Q: The target is a DUF4143 domain-containing protein: MDTGMINALGFSFSKNIGKLMENIVAVELLRQKSGSSSRPGIFYWKDHQHREVDFVIRKGTVVSQLIQVCYDINDPKTRERELKSLIRAKSEMGCSDLLVITWDRESVEEYKGNSIRFVPLWKWLQG

The starting binder is a nanobody, numbered sequentially rather than by an antibody scheme: QVQLQESGGGLVQAGGSLRLSCAASERLSSFKAVGWFRQAPGREREFLAQINSSGGATYYAESVKDRTTISRDNAKNTVYLEMNNLNADDTGIYFCAANRGKGFLTDDTADYWGQGTQVTVSS

The two are predicted to dock like this:
């Protein structure tokens, strides 16, 4: 087995897990919506510069939470992309509840003057 | 008065794609948001996607985000909806909607509605 095949399998595994995590979060958010009388809106956001936020939670006309789902937040390029997108979305929508759902990282960190919570998926699913 | 005119509906085979157009009677920049809803027979109208004038930000309902694209052509005052991999559940009337004062479109915040265009997905 050559090094190129090992790297391709690792990349495919990482991408698959990230999408699985997003799907798990989507299912859980829809479950919470169904149990709520307010029925919050759940949206995907993208701007024309291809910055993305996986989940935008809206209660009434107010955005209450911005959520990124990221398997490998320790990769510097991935981290920069995910956090820049959160900050851009915060600037546009005025939301201060910034969350990154991760595989295993748990912290609260400052990024460009903004407090961002990092919560592992298994813990976020428990509430 | 503001008019929104949808076009591009019709019969589409399952697995196929649609591209709808919404031509506005005013410059798109006069609206805060322009977007699309659909209503399946016997069901409530549901939000699909919108595009905002500021920054060109787009928002998608989670259920359709992976196969849906909203875009605009400011020179033609037109907003487009593309949706791929259609199935029978995508059959319904597709409405264009717009507002001036809110950043999100809902049935309550939409100020203007088109008459709708029928999309029928056959197997």
């Amino acid at each position: 087995m050559d090094t190129g095949m090992i790297n391709a399998l690792g990349f495919s595994f990482s991408k698959n897990i990230g999408k699985l995590m997003e799907n798990i979060v989507a299912v859980e958010l829809l479950r919470q919506k169904s149990g709520s009388s307010s029925r919050p809106g759940i949206f995907y956001w993208k701007d024309h510069q291809h910055r993305e936020v996986d989940f935008v939670i809206r209660k009434g006309t107010v955005v209450s939470q911005l959520i990124q789902v990221c398997y490998d937040i320790n990769d510097p390029k991935t981290r920069e992309r995910e956090l820049k997108s959160l900050i851009r979305a915060k600037s546009e929508m005025g939301c201060s509840d910034l969350l990154v759902i991760t595989w295993d990282r748990e912290s609260v960190e400052e990024y460009k003057g903004n407090s961002i919570r990092f919560v592992p998926l298994w813990k976020w699913l428990q509430g | 008065q503001v008019q929104l005119q949808e076009s591009g509906g019709g019969l589409v085979q399952a697995g196929g794609s649609l591209r709808l157009s919404c031509a506005a009677s005013e410059r798109l920049s006069s609206f805060k948001a322009v977007g699309w809803f659909r209503q399946a027979p016997g069901r409530e109208r549901e939000f699909l996607a919108q595009i905002n004038s500021s920054g060109g930000a787009t928002y998608y309902a989670e259920s359709v985000k992976d196969r849906t694209t909203i875009s605009r052509d400011n020179a033609k005052n037109t907003v487009y909806l593309e949706m791929n991999n259609l199935n029978a559940d995508d059959t319904g009337i597709y409405f264009c909607a717009a507002n001036r004062g809110k950043g999100f479109l809902t049935d309550d915040t939409a100020d203007y509605w088109g008459q709708g265009t029928q999309v029928t997905v056959s197997s």

A: Every structure and outcome here is a computed prediction, not a laboratory measurement.

Q: Does the binder swap G56R, in CDR2, improve or worsen binding?

A: Neither; it is predicted to be neutral. Glycine only grazes the target's K46 and H48. Arginine rests against H48, but with no apparent benefit, so the starting design remains the current lead.

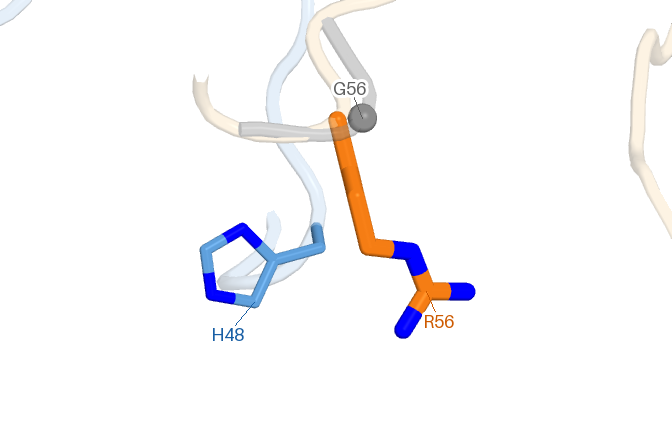
G56R beside target H48, with the old side chain in gray, the new one in orange and the target in blue. These views use one predicted model apiece and draw its polar contacts as dashes; the discussion ignores those that don't recur across predictions.

Q: Does the A57S candidate bind more tightly or more loosely than the current lead?

A: More tightly, by prediction. Alanine at this CDR2 position lies against the target's W45. Serine keeps that contact and adds hydrogen bonds to W45 and target E92, while the binder's Y59 also gains one to E92. A small hydroxyl group seems well suited to these polar partners. A57S is carried forward.

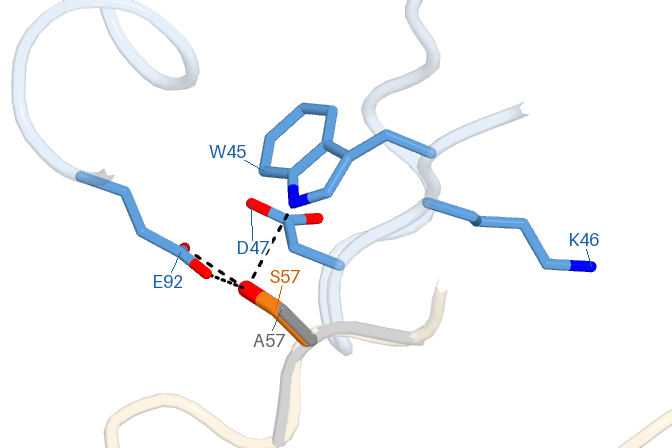
A57S with target W45, K46, D47 and E92.

Q: Does S57T reduce the binder's hold on the target?

A: Yes, the predicted hold is greatly reduced. Threonine still touches target W45, but both of serine's hydrogen bonds disappear, as does the one from binder Y59 to target E92. The extra methyl group may keep the hydroxyl from lining up with its partners.

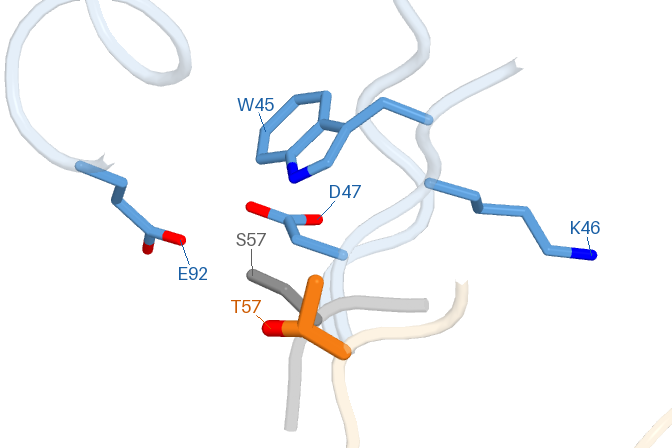
S57T near target W45, K46, D47 and E92.

Q: Where does N52K, in CDR2, belong: stronger binder, weaker binder or no change?

A: Weaker binder, as modelled. Asparagine hardly reaches target E92, whereas lysine forms a salt bridge with it, and binder S57 loses its hydrogen bond to target W45. Pairing the charges may not repay the cost of fitting in a long side chain.

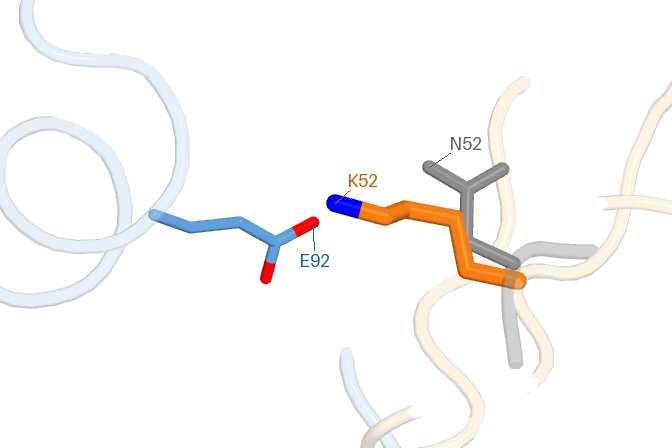
N52K and target E92.

Q: Is binding better or worse with F104Y, in CDR3?

A: Far worse, the prediction says. Phenylalanine sits against the target's R58 and V63. Tyrosine keeps only R58, and binder S57 loses its hydrogen bond to target W45. The added hydroxyl is probably a poor match for the nonpolar surface around V63.

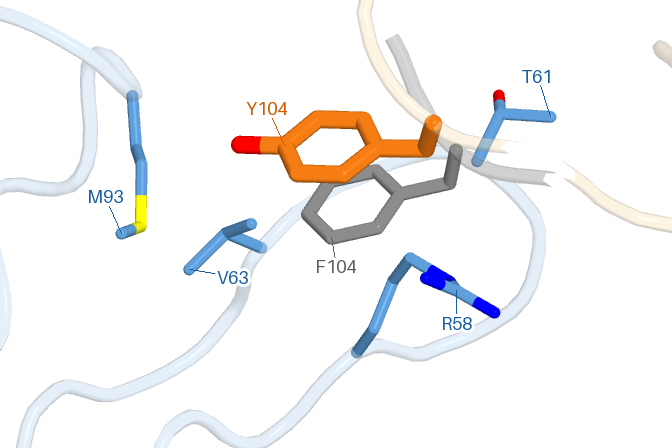
F104Y among target R58, T61, V63 and M93.

Q: Back in CDR2, does G55A make binding tighter or looser?

A: Neither; it is expected to bind about as well. Both residues hydrogen-bond to target H48 through the backbone, which needs no particular side chain. The bond from binder S57 to target W45 drops out here too, suggesting that its loss alone does not explain the earlier setbacks.

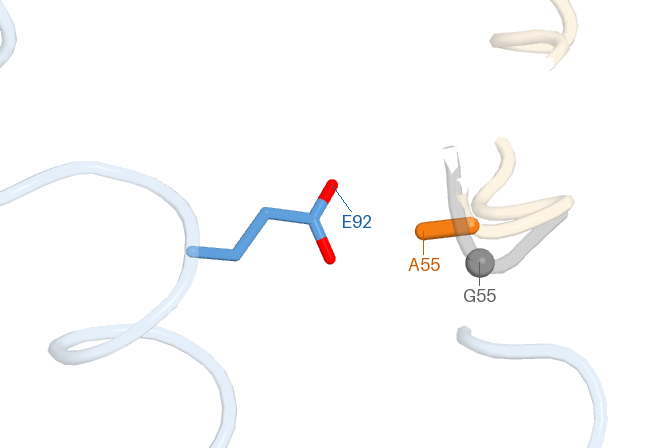
G55A shown with target E92.

Q: Does G55N weaken the hold?

A: No, the computed hold is essentially unaffected. Asparagine retains the backbone bond to target H48 and adds a hydrogen bond to target E92, while binder S57 loses its bond to target W45. The exchange brings no net gain, and the current lead keeps G55.

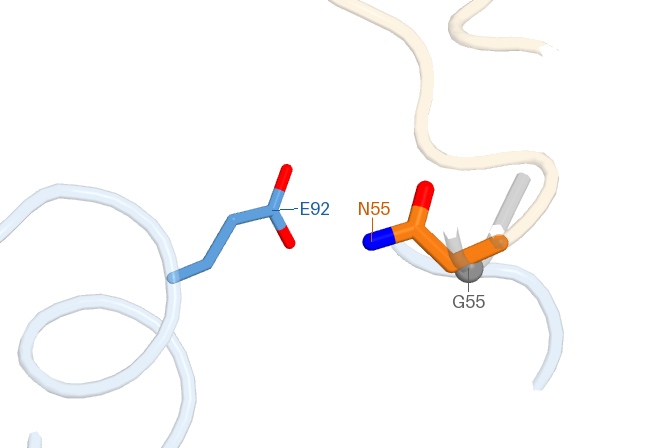
G55N shown with target E92.

Q: Is Y59R, also in CDR2, stronger, weaker or unchanged?

A: Much weaker, by prediction. Tyrosine lies against the target's W45 and M93 and hydrogen-bonds to its E92. With arginine, no reliable binding arrangement emerges, so there are no new contacts to interpret. Putting a charge on this largely hydrophobic patch is a plausible cause.

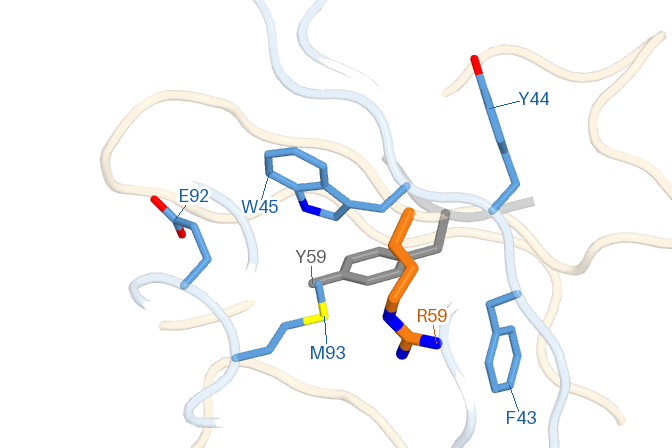
Y59R with target F43, Y44, W45, E92 and M93.

Q: Does G56D help or harm binding?

A: Neither; it looks neutral in the prediction. Like glycine, aspartate only skims the target's K46 and H48, and it brushes D47 too. Binder S57 loses its close packing with target W45. Since opposite charges both make little difference, position 56 appears peripheral, and glycine stays.

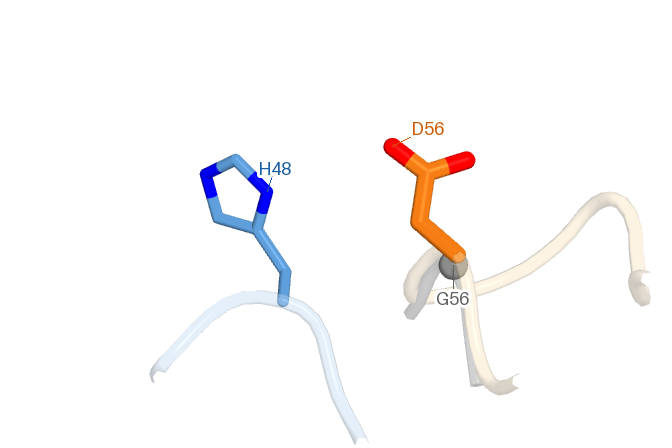
G56D next to target H48.

Q: Does the S57R candidate bind more tightly or more loosely?

A: Far more loosely, as predicted. Serine's hydrogen bonds to target W45 and E92 give way to a complex too uncertain to read. Arginine could in principle pair with E92, but it may simply be too large for the site.

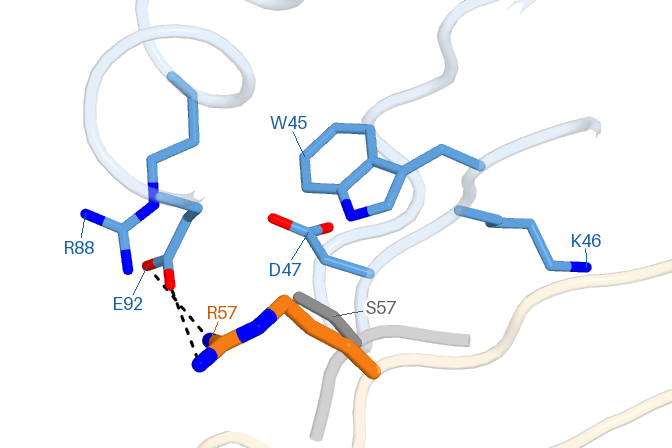
S57R among target W45, K46, D47, R88 and E92.

Q: And does S57K loosen the binder's grip?

A: Yes, the modelled grip is much looser. Again the binder cannot be placed with confidence, so nothing shows what replaces serine's contacts with target W45 and E92. The result fits the idea that long side chains lack room here.

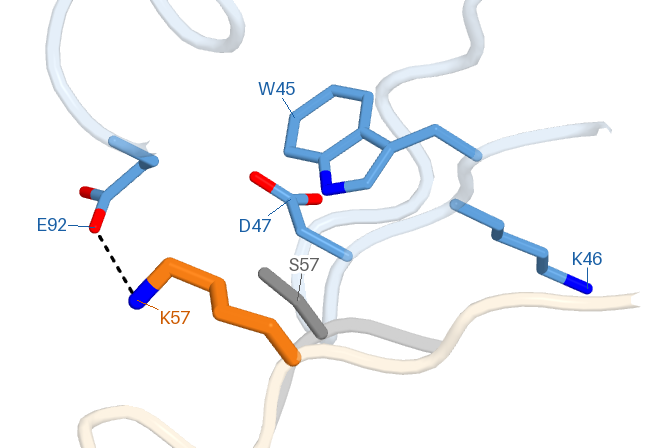
S57K beside target W45, K46, D47 and E92.

Q: How does S57D sort: stronger, weaker or no change?

A: Weaker, by prediction. Aspartate still touches and hydrogen-bonds to target W45, but it presses against the target's acidic D47 and E92, where like charges probably repel. Neither it nor binder Y59 hydrogen-bonds to E92. The current lead still carries only A57S.

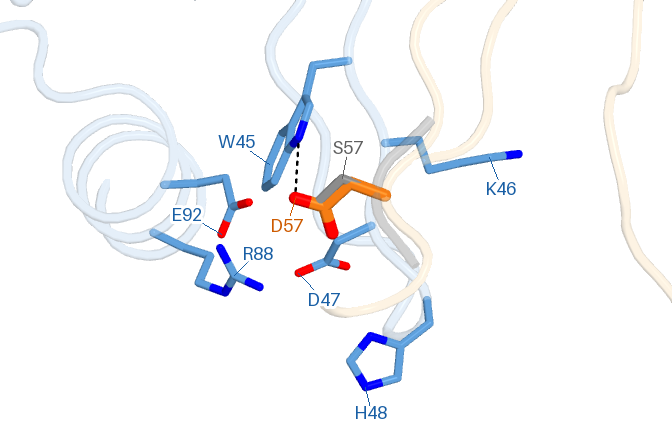
S57D with target W45, K46, D47, H48, R88 and E92.

Q: Does Y59E improve binding or worsen it?

A: It worsens predicted binding. Glutamate stays against target W45 and forms a salt bridge with target R58, but it gives up M93 and brings a negative charge near E92, tyrosine's former hydrogen-bond partner.

Elsewhere, binder N52 gains a hydrogen bond to E92, binder S57 loses its bond to W45, and binder F104 trades target V63 for F43. Repulsion and lost nonpolar contact seem to outweigh the gains.

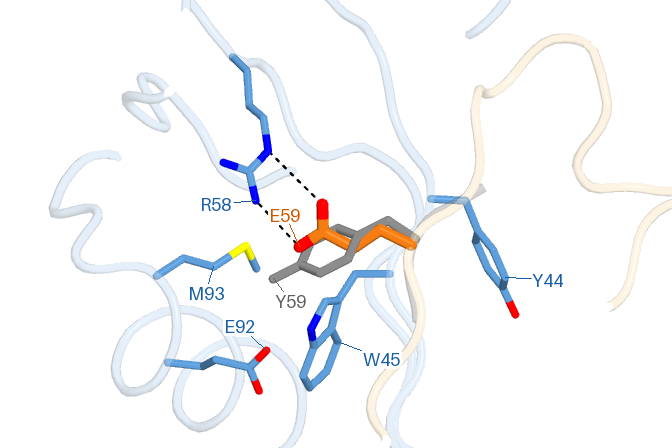
Y59E near target Y44, W45, R58, E92 and M93.

Q: With Y59L, is binding tighter or looser than in the current lead?

A: Tighter, as computed. Leucine keeps target W45 and exchanges tyrosine's contacts with M93 and E92 for the target's F43 and V56. Binder S57 loses its hydrogen bond to W45, and binder D66 its salt bridge with target K19. A better hydrophobic fit likely compensates, consistent with both charged replacements faring poorly. Y59L joins A57S in the current lead.

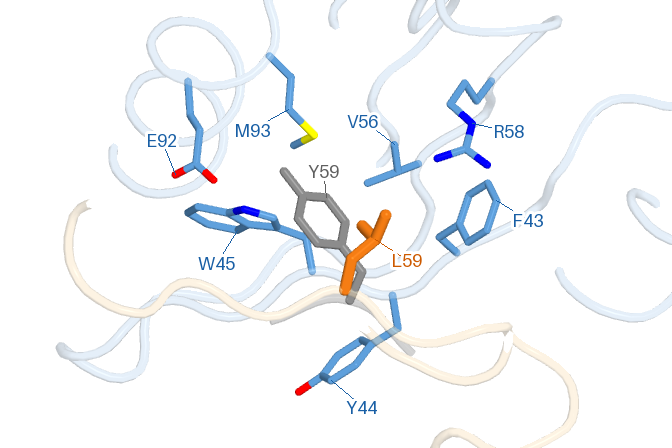
Y59L among target F43, Y44, W45, V56, R58, E92 and M93.

Q: Does G103L, in CDR3, reduce the hold?

A: No, the predicted hold becomes firmer. Glycine has no lasting contact, whereas leucine settles against the target's E92 and M93, presumably covering the methionine and the carbon stem of the glutamate. Binder D66 regains its salt bridge with target K19 and binder F104 reaches target T61, though binder L59 leaves target V56. G103L is kept as well.

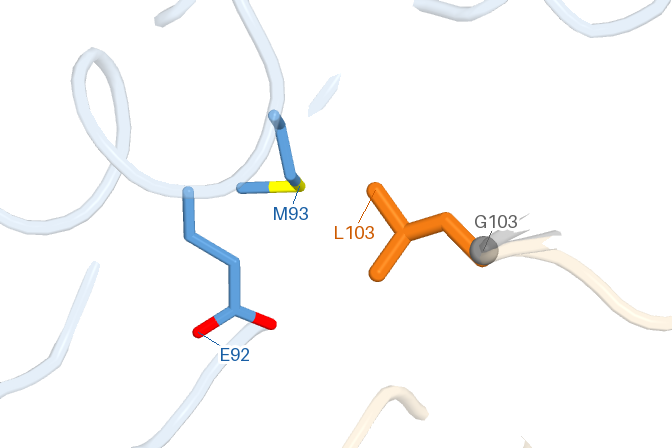
G103L with target E92 and M93.

Q: Is the L103A candidate a stronger binder, a weaker one or the same?

A: A weaker one, as modelled. Alanine does not maintain leucine's contacts with target E92 and M93. Binder F104 loses target T61, while binder L59 returns to target V56. This suggests that leucine helps through its reach, rather than merely by replacing a flexible glycine. L103 stays.

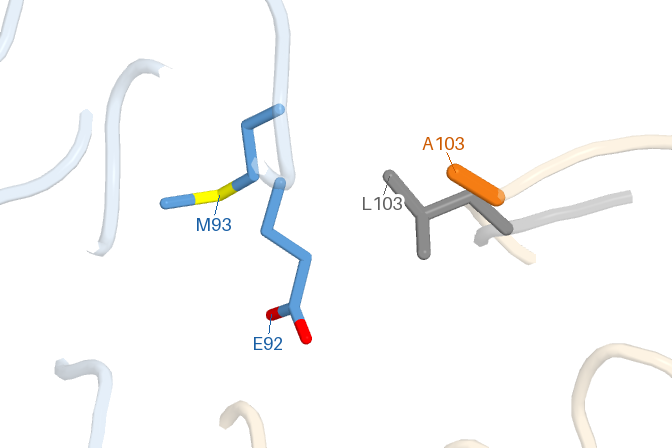
L103A with target E92 and M93.

Q: Which design is best overall?

A: A57S+Y59L+G103L, which has a confidently modelled interface and is predicted to bind far better than the start: QVQLQESGGGLVQAGGSLRLSCAASERLSSFKAVGWFRQAPGREREFLAQINSSGGSTLYAESVKDRTTISRDNAKNTVYLEMNNLNADDTGIYFCAANRGKLFLTDDTADYWGQGTQVTVSS

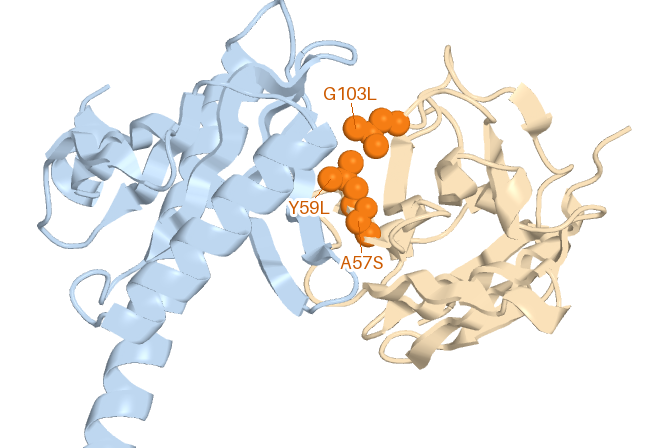
The whole final complex, with the target in pale blue, the binder in pale orange and the side chains of A57S+Y59L+G103L as orange spheres.

Q: What does this target want from a binder?

A: The predictions favor backbone pairing along a target strand, with binder T58, Y60 and E62 hydrogen-bonding to target K46, Y44 and I42, respectively. Around it, binder F47 meets target F43, binder K65 meets target Y44, and binder D66 pairs with target K19. None of these binder positions is varied, so their importance is inferred from the structure.

Among the side chains compared, the predictions favor a small serine at binder position 57, against target W45 and bonded to E92. They also favor nonpolar groups nearby: leucine at 59 for target F43 and W45, leucine at 103 for target E92 and M93, and phenylalanine at 104 for target R58, T61, V63 and M93. Binder positions 55 and 56 tolerate the swaps tried without benefiting.

They disfavor threonine at 57, tyrosine at 104, too short a side chain at 103, and the charged residues tried at 52, 57 and 59, even where a new salt bridge forms.